# Antibody substitutions against an Enterobacterales transcriptional regulator

The target was a transcriptional regulator from Enterobacterales.

Target sequence: MKLTTHKELHDKWMKDPEYRAAYEEETRKERLQETLQQWREHAGLTRQEIAKIMGVNASTVSRMESNVDKASINTLARYAKACGVENPIIAL

Starting antibody Fv, numbered sequentially along each chain: VH: QVQLVESGGNVVQPGRSLRLSCTASGFTFSSHNMHWVRQAPDKGLEWVAIITYKEGNEFYADSVKGRFTISRDNSKDTLYLQMNSLRAEDTAVYYCAKIGASLPEYPGFAVWGQGTTVTVSS VL: DIQMTQSPSTLSASVGDRVTITCRASQSVYSYLAWYQQKPGKAPKLLIYKASNLASGVPSRFSGSGSGTEFTLTISGLQPDDFATYYCQQYNNDRTFGQGTKVEIK

In silico complex, binder last:
């Protein structure tokens, strides 16, 4: 009996259009989350400080960081500005 | 060599004011957020305030909000803390500090001054 | 806001010992946690940032681990220079420090 590796299973499922679409969406969300985390850590600011600069509650920032793929371009731009990033670049 | 040097600590009575200074050298002061952190003799460390290099946003710990003002003069590479309405619980060694600019290496306070002592007593 | 509790408050150890210090947060700070070393009369020195990353110039005998609410600082092979007080600090929602752990010579 031959066991299927994680890579072999993943490659099989990537041939399924619905699986591929869900995987690609989750990957984009992860890249966006990493980008925002890097901006915030570069700035050296806490969530409360980012929130005050943006003019929102800290809970609003927390929700946006958790659901980054649903954030508007304007919201992402305001977050980047609050982190001191002048020309933000996002890879999708 | 990156260096921060605090000055202006003194012994004062409650209700009085005091201004601390922190002179920076060895880095581009105008490109860094600056912080004050204090340490009471019988307590641990407490973050006090930050001033950002972009737009000069100021944030304060609840314990000092409304009484302390952080400011900077980039032409003199100097950070300030104006402390008004001083209380006995403000007695501490006051440090200026900065976070390293490069990610991912330095999100914590990587550079500190030697500290300046403020004593508030009757 | 977020309370940071260190344990133990004081520990006695000998050169060569493996020392572990624990820091507990009252709510999740994810990996936004730093460790500092402080010797009497000196400013704190950054040891660890982002829970597990060594700061520049820090000896490899120092290591950090954990995420969320529980974190550890480990010193493997304690040296005479390591007798000091250690503080954890979270920087997730705001900035708060633990009360400190003093490492004393046995």

All structures and outcomes here were computed, and none was confirmed by experiment.

## Round 1: light-chain N92D

Light-chain N92D was predicted to be helpful. The asparagine, in CDR-L3, had hydrogen-bonded to target R47 and, through its backbone, to R40. Aspartate kept the backbone bond, added another to R47 and formed salt bridges with both arginines. A negative charge in a nearly unchanged shape probably suited this positive patch. This design became the template.

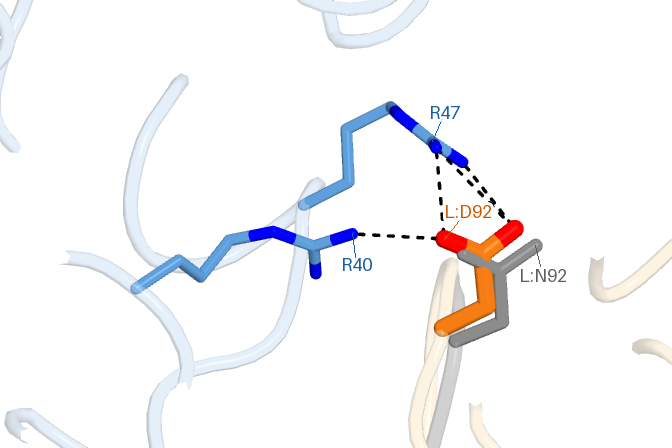
Light-chain N92D beside target R40 and R47, with the old side chain gray, the new one orange and target residues blue. The close-ups each come from a single predicted structure, whose polar contacts are dashed; the description keeps to bonds found in a majority of the models.

## Round 2: heavy-chain E105Y, light-chain R95Y

With heavy-chain E105Y and light-chain R95Y, the modelled interface deteriorated. Light-chain R95 had bonded to the target's G44 backbone and formed a salt bridge with E49. Tyrosine still hydrogen-bonded to E49, but lost the charge pairing and the G44 bond. Heavy-chain position 105 also loosened its contact with target H42, so either substitution could have contributed.

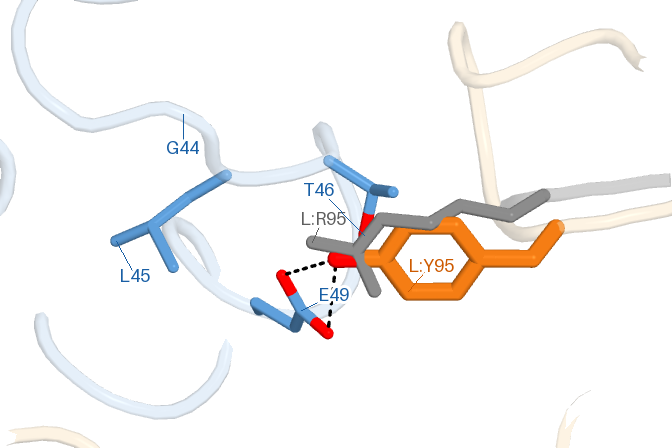
Light-chain R95Y with target G44, L45, T46 and E49.

## Round 3: heavy-chain N33Y and E58Q, light-chain N93Y

Heavy-chain N33Y and E58Q with light-chain N93Y were predicted to be harmful. Heavy-chain Y33 traded a bond to the target's A43 backbone for one to A82 and contact with L45, while Q58 only grazed target K52. Light-chain Y93 added a hydrogen bond to target Q48. These gains may not have offset the loss, elsewhere, of heavy-chain K54's salt bridge with target E86.

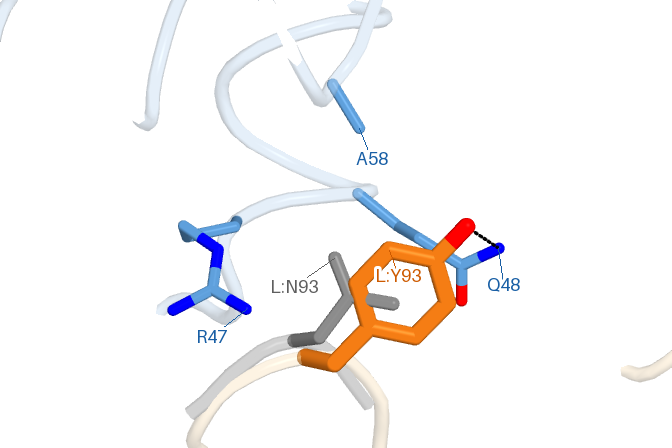
Light-chain N93Y with target R47, Q48 and A58.

## Round 4: light-chain Y30I and D92F

The modelled interface deteriorated under light-chain Y30I and D92F. Phenylalanine kept the backbone bonds and lay against target R47, but gave up both salt bridges, the likeliest cost. Isoleucine lost the tyrosine's faint contacts with target R47, S62 and S66.

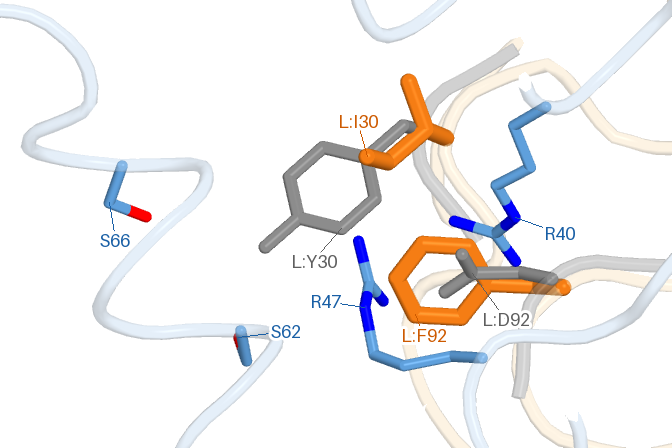
Light-chain D92F and Y30I with target R40, R47, S62 and S66.

## Round 5: heavy-chain F59Y, light-chain Y32K and R95Y

Combining heavy-chain F59Y with light-chain Y32K and R95Y was predicted to be very harmful, leaving no reliable binding arrangement. In the template, heavy-chain F59 had rested on target E49, K52 and I53, and light-chain Y32 on Q37, R40 and E41. Both changed along with the partner of E49's salt bridge, so the damage could not be apportioned.

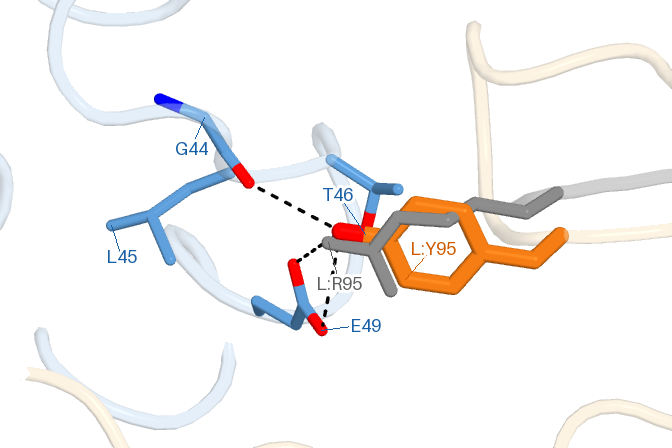
Light-chain R95Y with target G44, L45, T46 and E49.

## Round 6: heavy-chain I50Y and F59Y, light-chain D92Q

Heavy-chain I50Y and F59Y plus light-chain D92Q made the modelled interface deteriorate sharply, and the complex could not be placed with confidence. Glutamine removed the charge facing the target's arginines. The two tyrosines may also have crowded target E49, which both original residues had bordered.

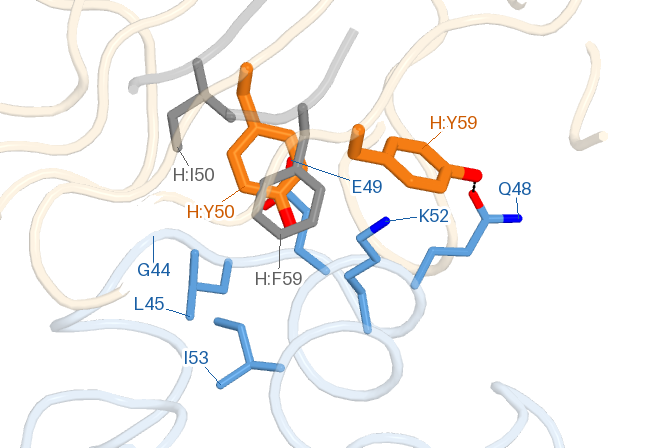
Heavy-chain F59Y and I50Y with target G44, L45, Q48, E49, K52 and I53.

## Round 7: heavy-chain N33D and K54S, light-chain Y30R

Heavy-chain N33D and K54S with light-chain Y30R were predicted to be harmful. D33 lost the bond to the target's A43 backbone, and S54 lost the salt bridge with target E86. Light-chain R30 made a mixed trade, pairing with target E65 while approaching the like charges of R40 and R47.

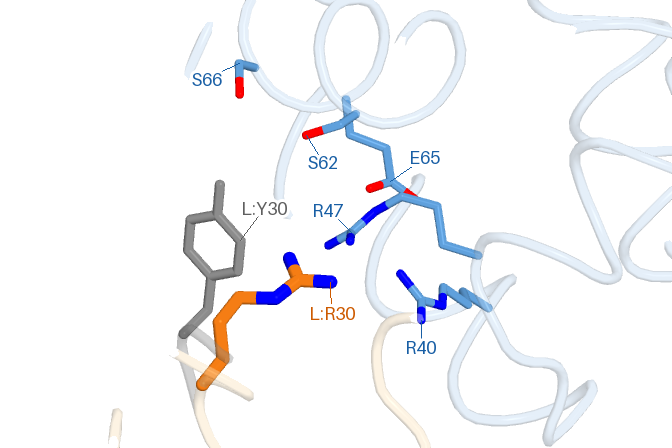
Light-chain Y30R with target R40, R47, S62, E65 and S66.

## Round 8: light-chain K50R and R95L

Light-chain K50R and R95L caused a large deterioration of the modelled interface, with no dependable docking. K50 had bonded to target Q37 and paired with E41, and arginine at least preserved its charge. Leucine could supply neither of R95's polar links to target G44 and E49, making it the stronger suspect.

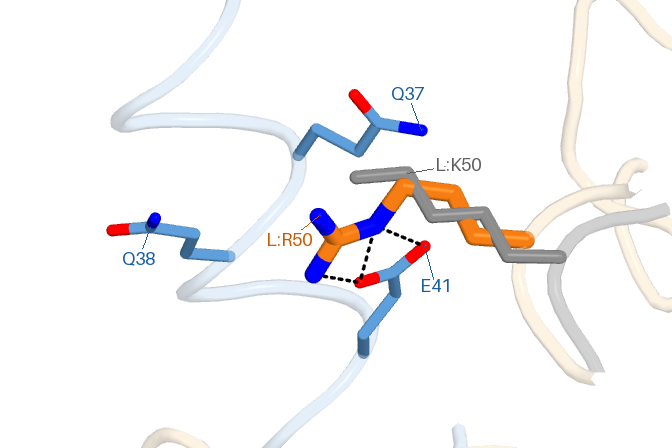
Light-chain K50R with target Q37, Q38 and E41.

## Round 9: heavy-chain F59N and P107T, light-chain Y91L

Heavy-chain F59N and P107T with light-chain Y91L were predicted to be severely harmful, and the antibody's placement became uncertain. Asparagine removed the ring covering target E49, K52 and I53. Threonine replaced a rigid proline against target E41, and leucine a tyrosine skimming R40 and T46. Lost packing or altered loop shape could have been responsible.

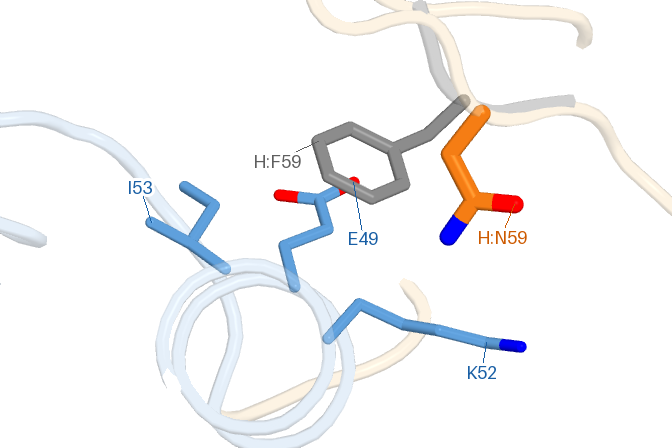
Heavy-chain F59N, laid onto the earlier design's pose, with target E49, K52 and I53.

## Round 10: light-chain D92L

Light-chain D92L alone made the modelled interface deteriorate drastically, leaving no trustworthy complex. Leucine resembles aspartate in shape but cannot form salt bridges with target R40 and R47, which pointed to the importance of charge. The contacts did not explain why phenylalanine had fared less badly in round 4.

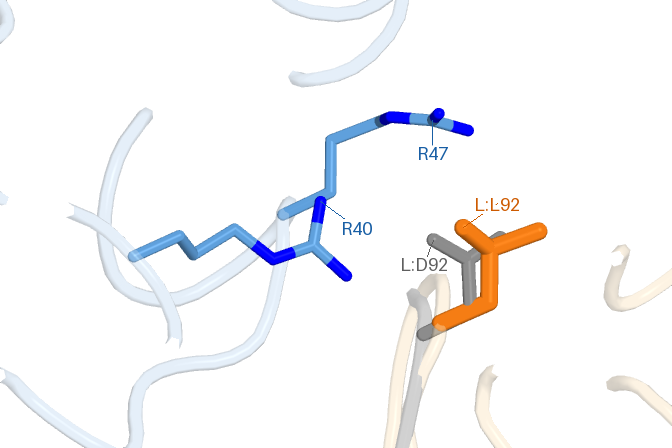
Light-chain D92L with target R40 and R47.

## Round 11: heavy-chain K54N and F59K, light-chain Y32H

Heavy-chain K54N and F59K with light-chain Y32H were predicted to do great harm, and no convincing arrangement emerged. Asparagine removed the charge facing target E86, lysine put a positive charge where a ring had met target K52, and histidine shrank the ring beside target E41. Any of these might have mattered.

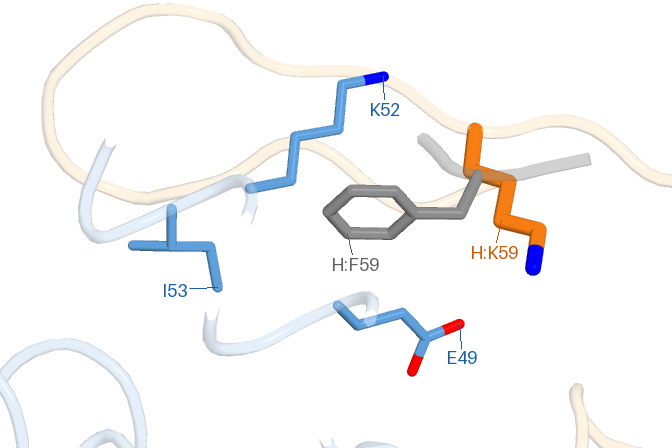
Heavy-chain F59K with target E49, K52 and I53.

## Round 12: heavy-chain I50R, light-chain D92Y

Under heavy-chain I50R and light-chain D92Y, the modelled interface deteriorated steeply and lost its defined placement. Arginine brought a long, charged side chain where isoleucine had just reached target L45 and E49. Tyrosine again removed the acid facing target R40 and R47, consistent with the earlier losses there.

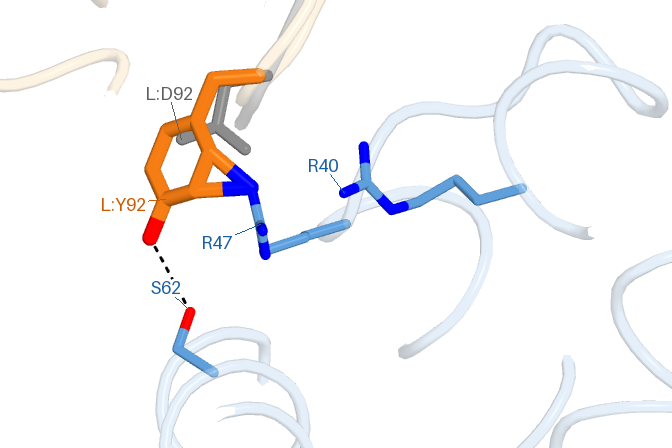
Light-chain D92Y with target R40, R47 and S62.

## Round 13: light-chain K50R and Y91W

Light-chain K50R and Y91W were predicted to be harmless, though without benefit, so the template stayed. Arginine kept the salt bridge with target E41 but lost the bond to Q37, and tryptophan remained at the fringe of the interface. That tolerance suggested R95L had been the main problem in round 8.

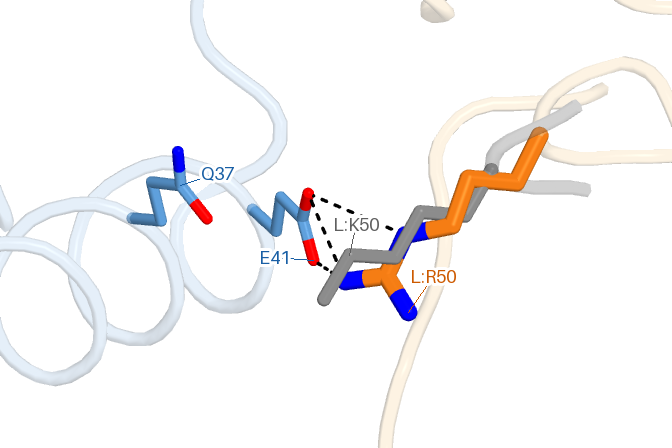
Light-chain K50R with target Q37 and E41.

## Round 14: heavy-chain N57L and Y106F

With heavy-chain N57L and Y106F, the modelled interface improved. Asparagine in CDR-H2 had only brushed target I53, whereas leucine settled against it, a natural hydrophobic pairing. Position 106 had no steady target contact before or after, so leucine offered the more visible explanation, though it was not tested alone. Both substitutions entered the template.

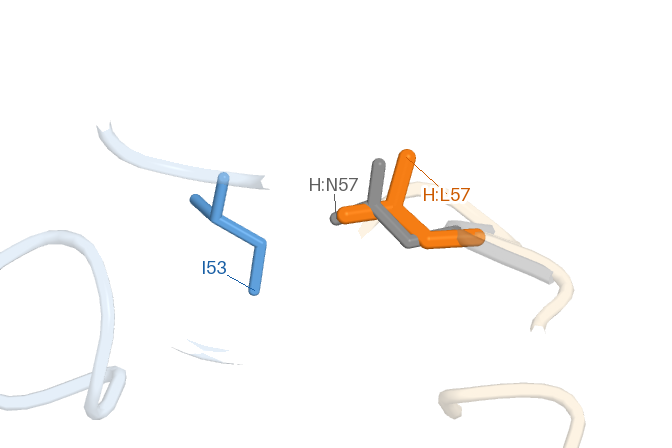
Heavy-chain N57L with target I53.

## Round 15: heavy-chain E105G, light-chain Y30R and N93T

Heavy-chain E105G with light-chain Y30R and N93T was predicted to be helpful. Light-chain T93 kept its backbone bonds to target T46 and Q48 and added a hydrogen bond to R47. Light-chain R30 again paired with target E65, despite the nearby arginines. Glycine itself made little contact, but may have let CDR-H3 shift, since heavy-chain F106 now met target E41 and G44. Heavy-chain K54 also gained a bond to the target's G84 backbone. All three substitutions joined the template, with the credit undivided.

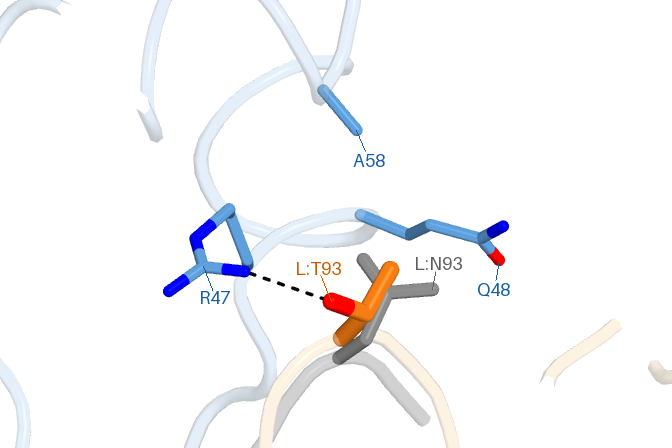
Light-chain N93T with target R47, Q48 and A58.

## Round 16: heavy-chain S102T and A110D, light-chain D94S

Heavy-chain S102T and A110D with light-chain D94S left the modelled interface about as good as before, and were not kept. Neither heavy-chain position made steady contact with the target. Serine loosened the aspartate's contact with target Q48, apparently at little cost.

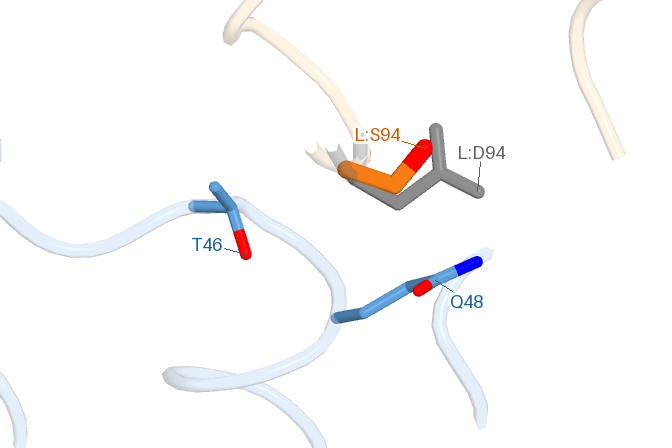
Light-chain D94S with target T46 and Q48.

## Round 17: heavy-chain N33H, light-chain D94S

Heavy-chain N33H with light-chain D94S was predicted to be harmful. Histidine kept the bond to the target's A43 backbone and added contact with L45. However, heavy-chain F106 lost target E41 and G44, and heavy-chain K54 lost G84. Because D94S had been tolerated in round 16, the larger histidine may have displaced these neighbors.

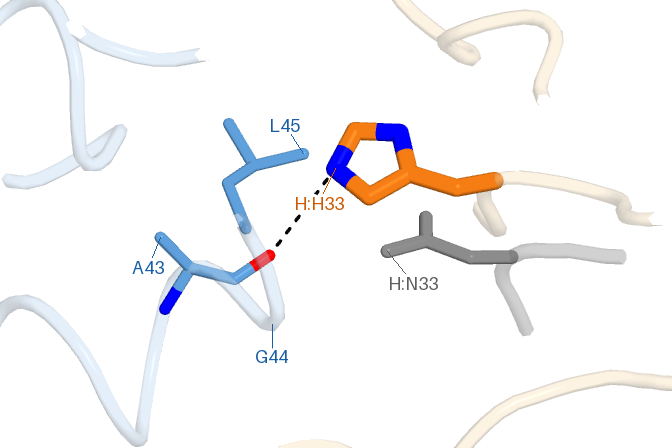
Heavy-chain N33H with target A43, G44 and L45.

## The final design and the target's preferences

The best design came from round 15 and carried heavy-chain N57L, E105G and Y106F with light-chain Y30R, N92D and N93T. It was predicted to be far better than the start, although confidence in its interface was only moderate.

Final sequence: VH: QVQLVESGGNVVQPGRSLRLSCTASGFTFSSHNMHWVRQAPDKGLEWVAIITYKEGLEFYADSVKGRFTISRDNSKDTLYLQMNSLRAEDTAVYYCAKIGASLPGFPGFAVWGQGTTVTVSS VL: DIQMTQSPSTLSASVGDRVTITCRASQSVRSYLAWYQQKPGKAPKLLIYKASNLASGVPSRFSGSGSGTEFTLTISGLQPDDFATYYCQQYDTDRTFGQGTKVEIK

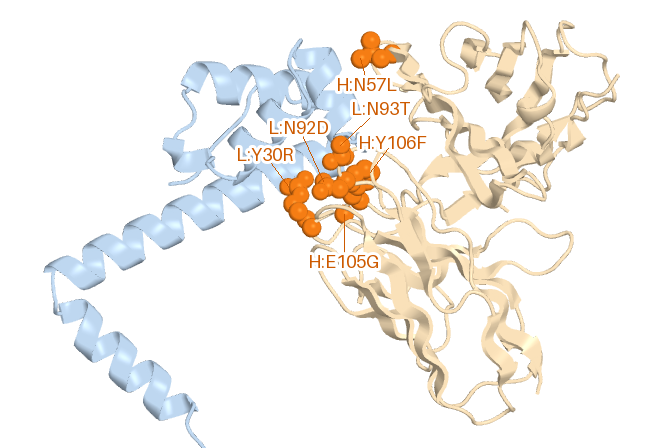
The final complex, with the target pale blue, the binder pale orange and side chains differing from the start as orange spheres.

The predictions favored, most clearly, aspartate at light-chain 92 to pair with target R40 and R47. They also favored arginine at light-chain 95 for target G44 and E49, and a positive residue at light-chain 50 for target E41. Light-chain T93 and R30, reaching target R47 and E65, were supported only as part of a combination.

Around these polar contacts, the preferred models placed heavy-chain L57 and F59 over target I53, and the rings of heavy-chain F106 and light-chain Y32 against target E41, with glycine at heavy-chain 105. Small, neutral heavy-chain N33 and long heavy-chain K54 bonded to the target's backbone.

The predictions argued against removing the charge at light-chain 92 or 95. Designs replacing heavy-chain N33, I50, K54 or F59, or light-chain Y32, also fared worse, although those changes always came with others. An extra local contact was not enough when established contacts elsewhere were lost.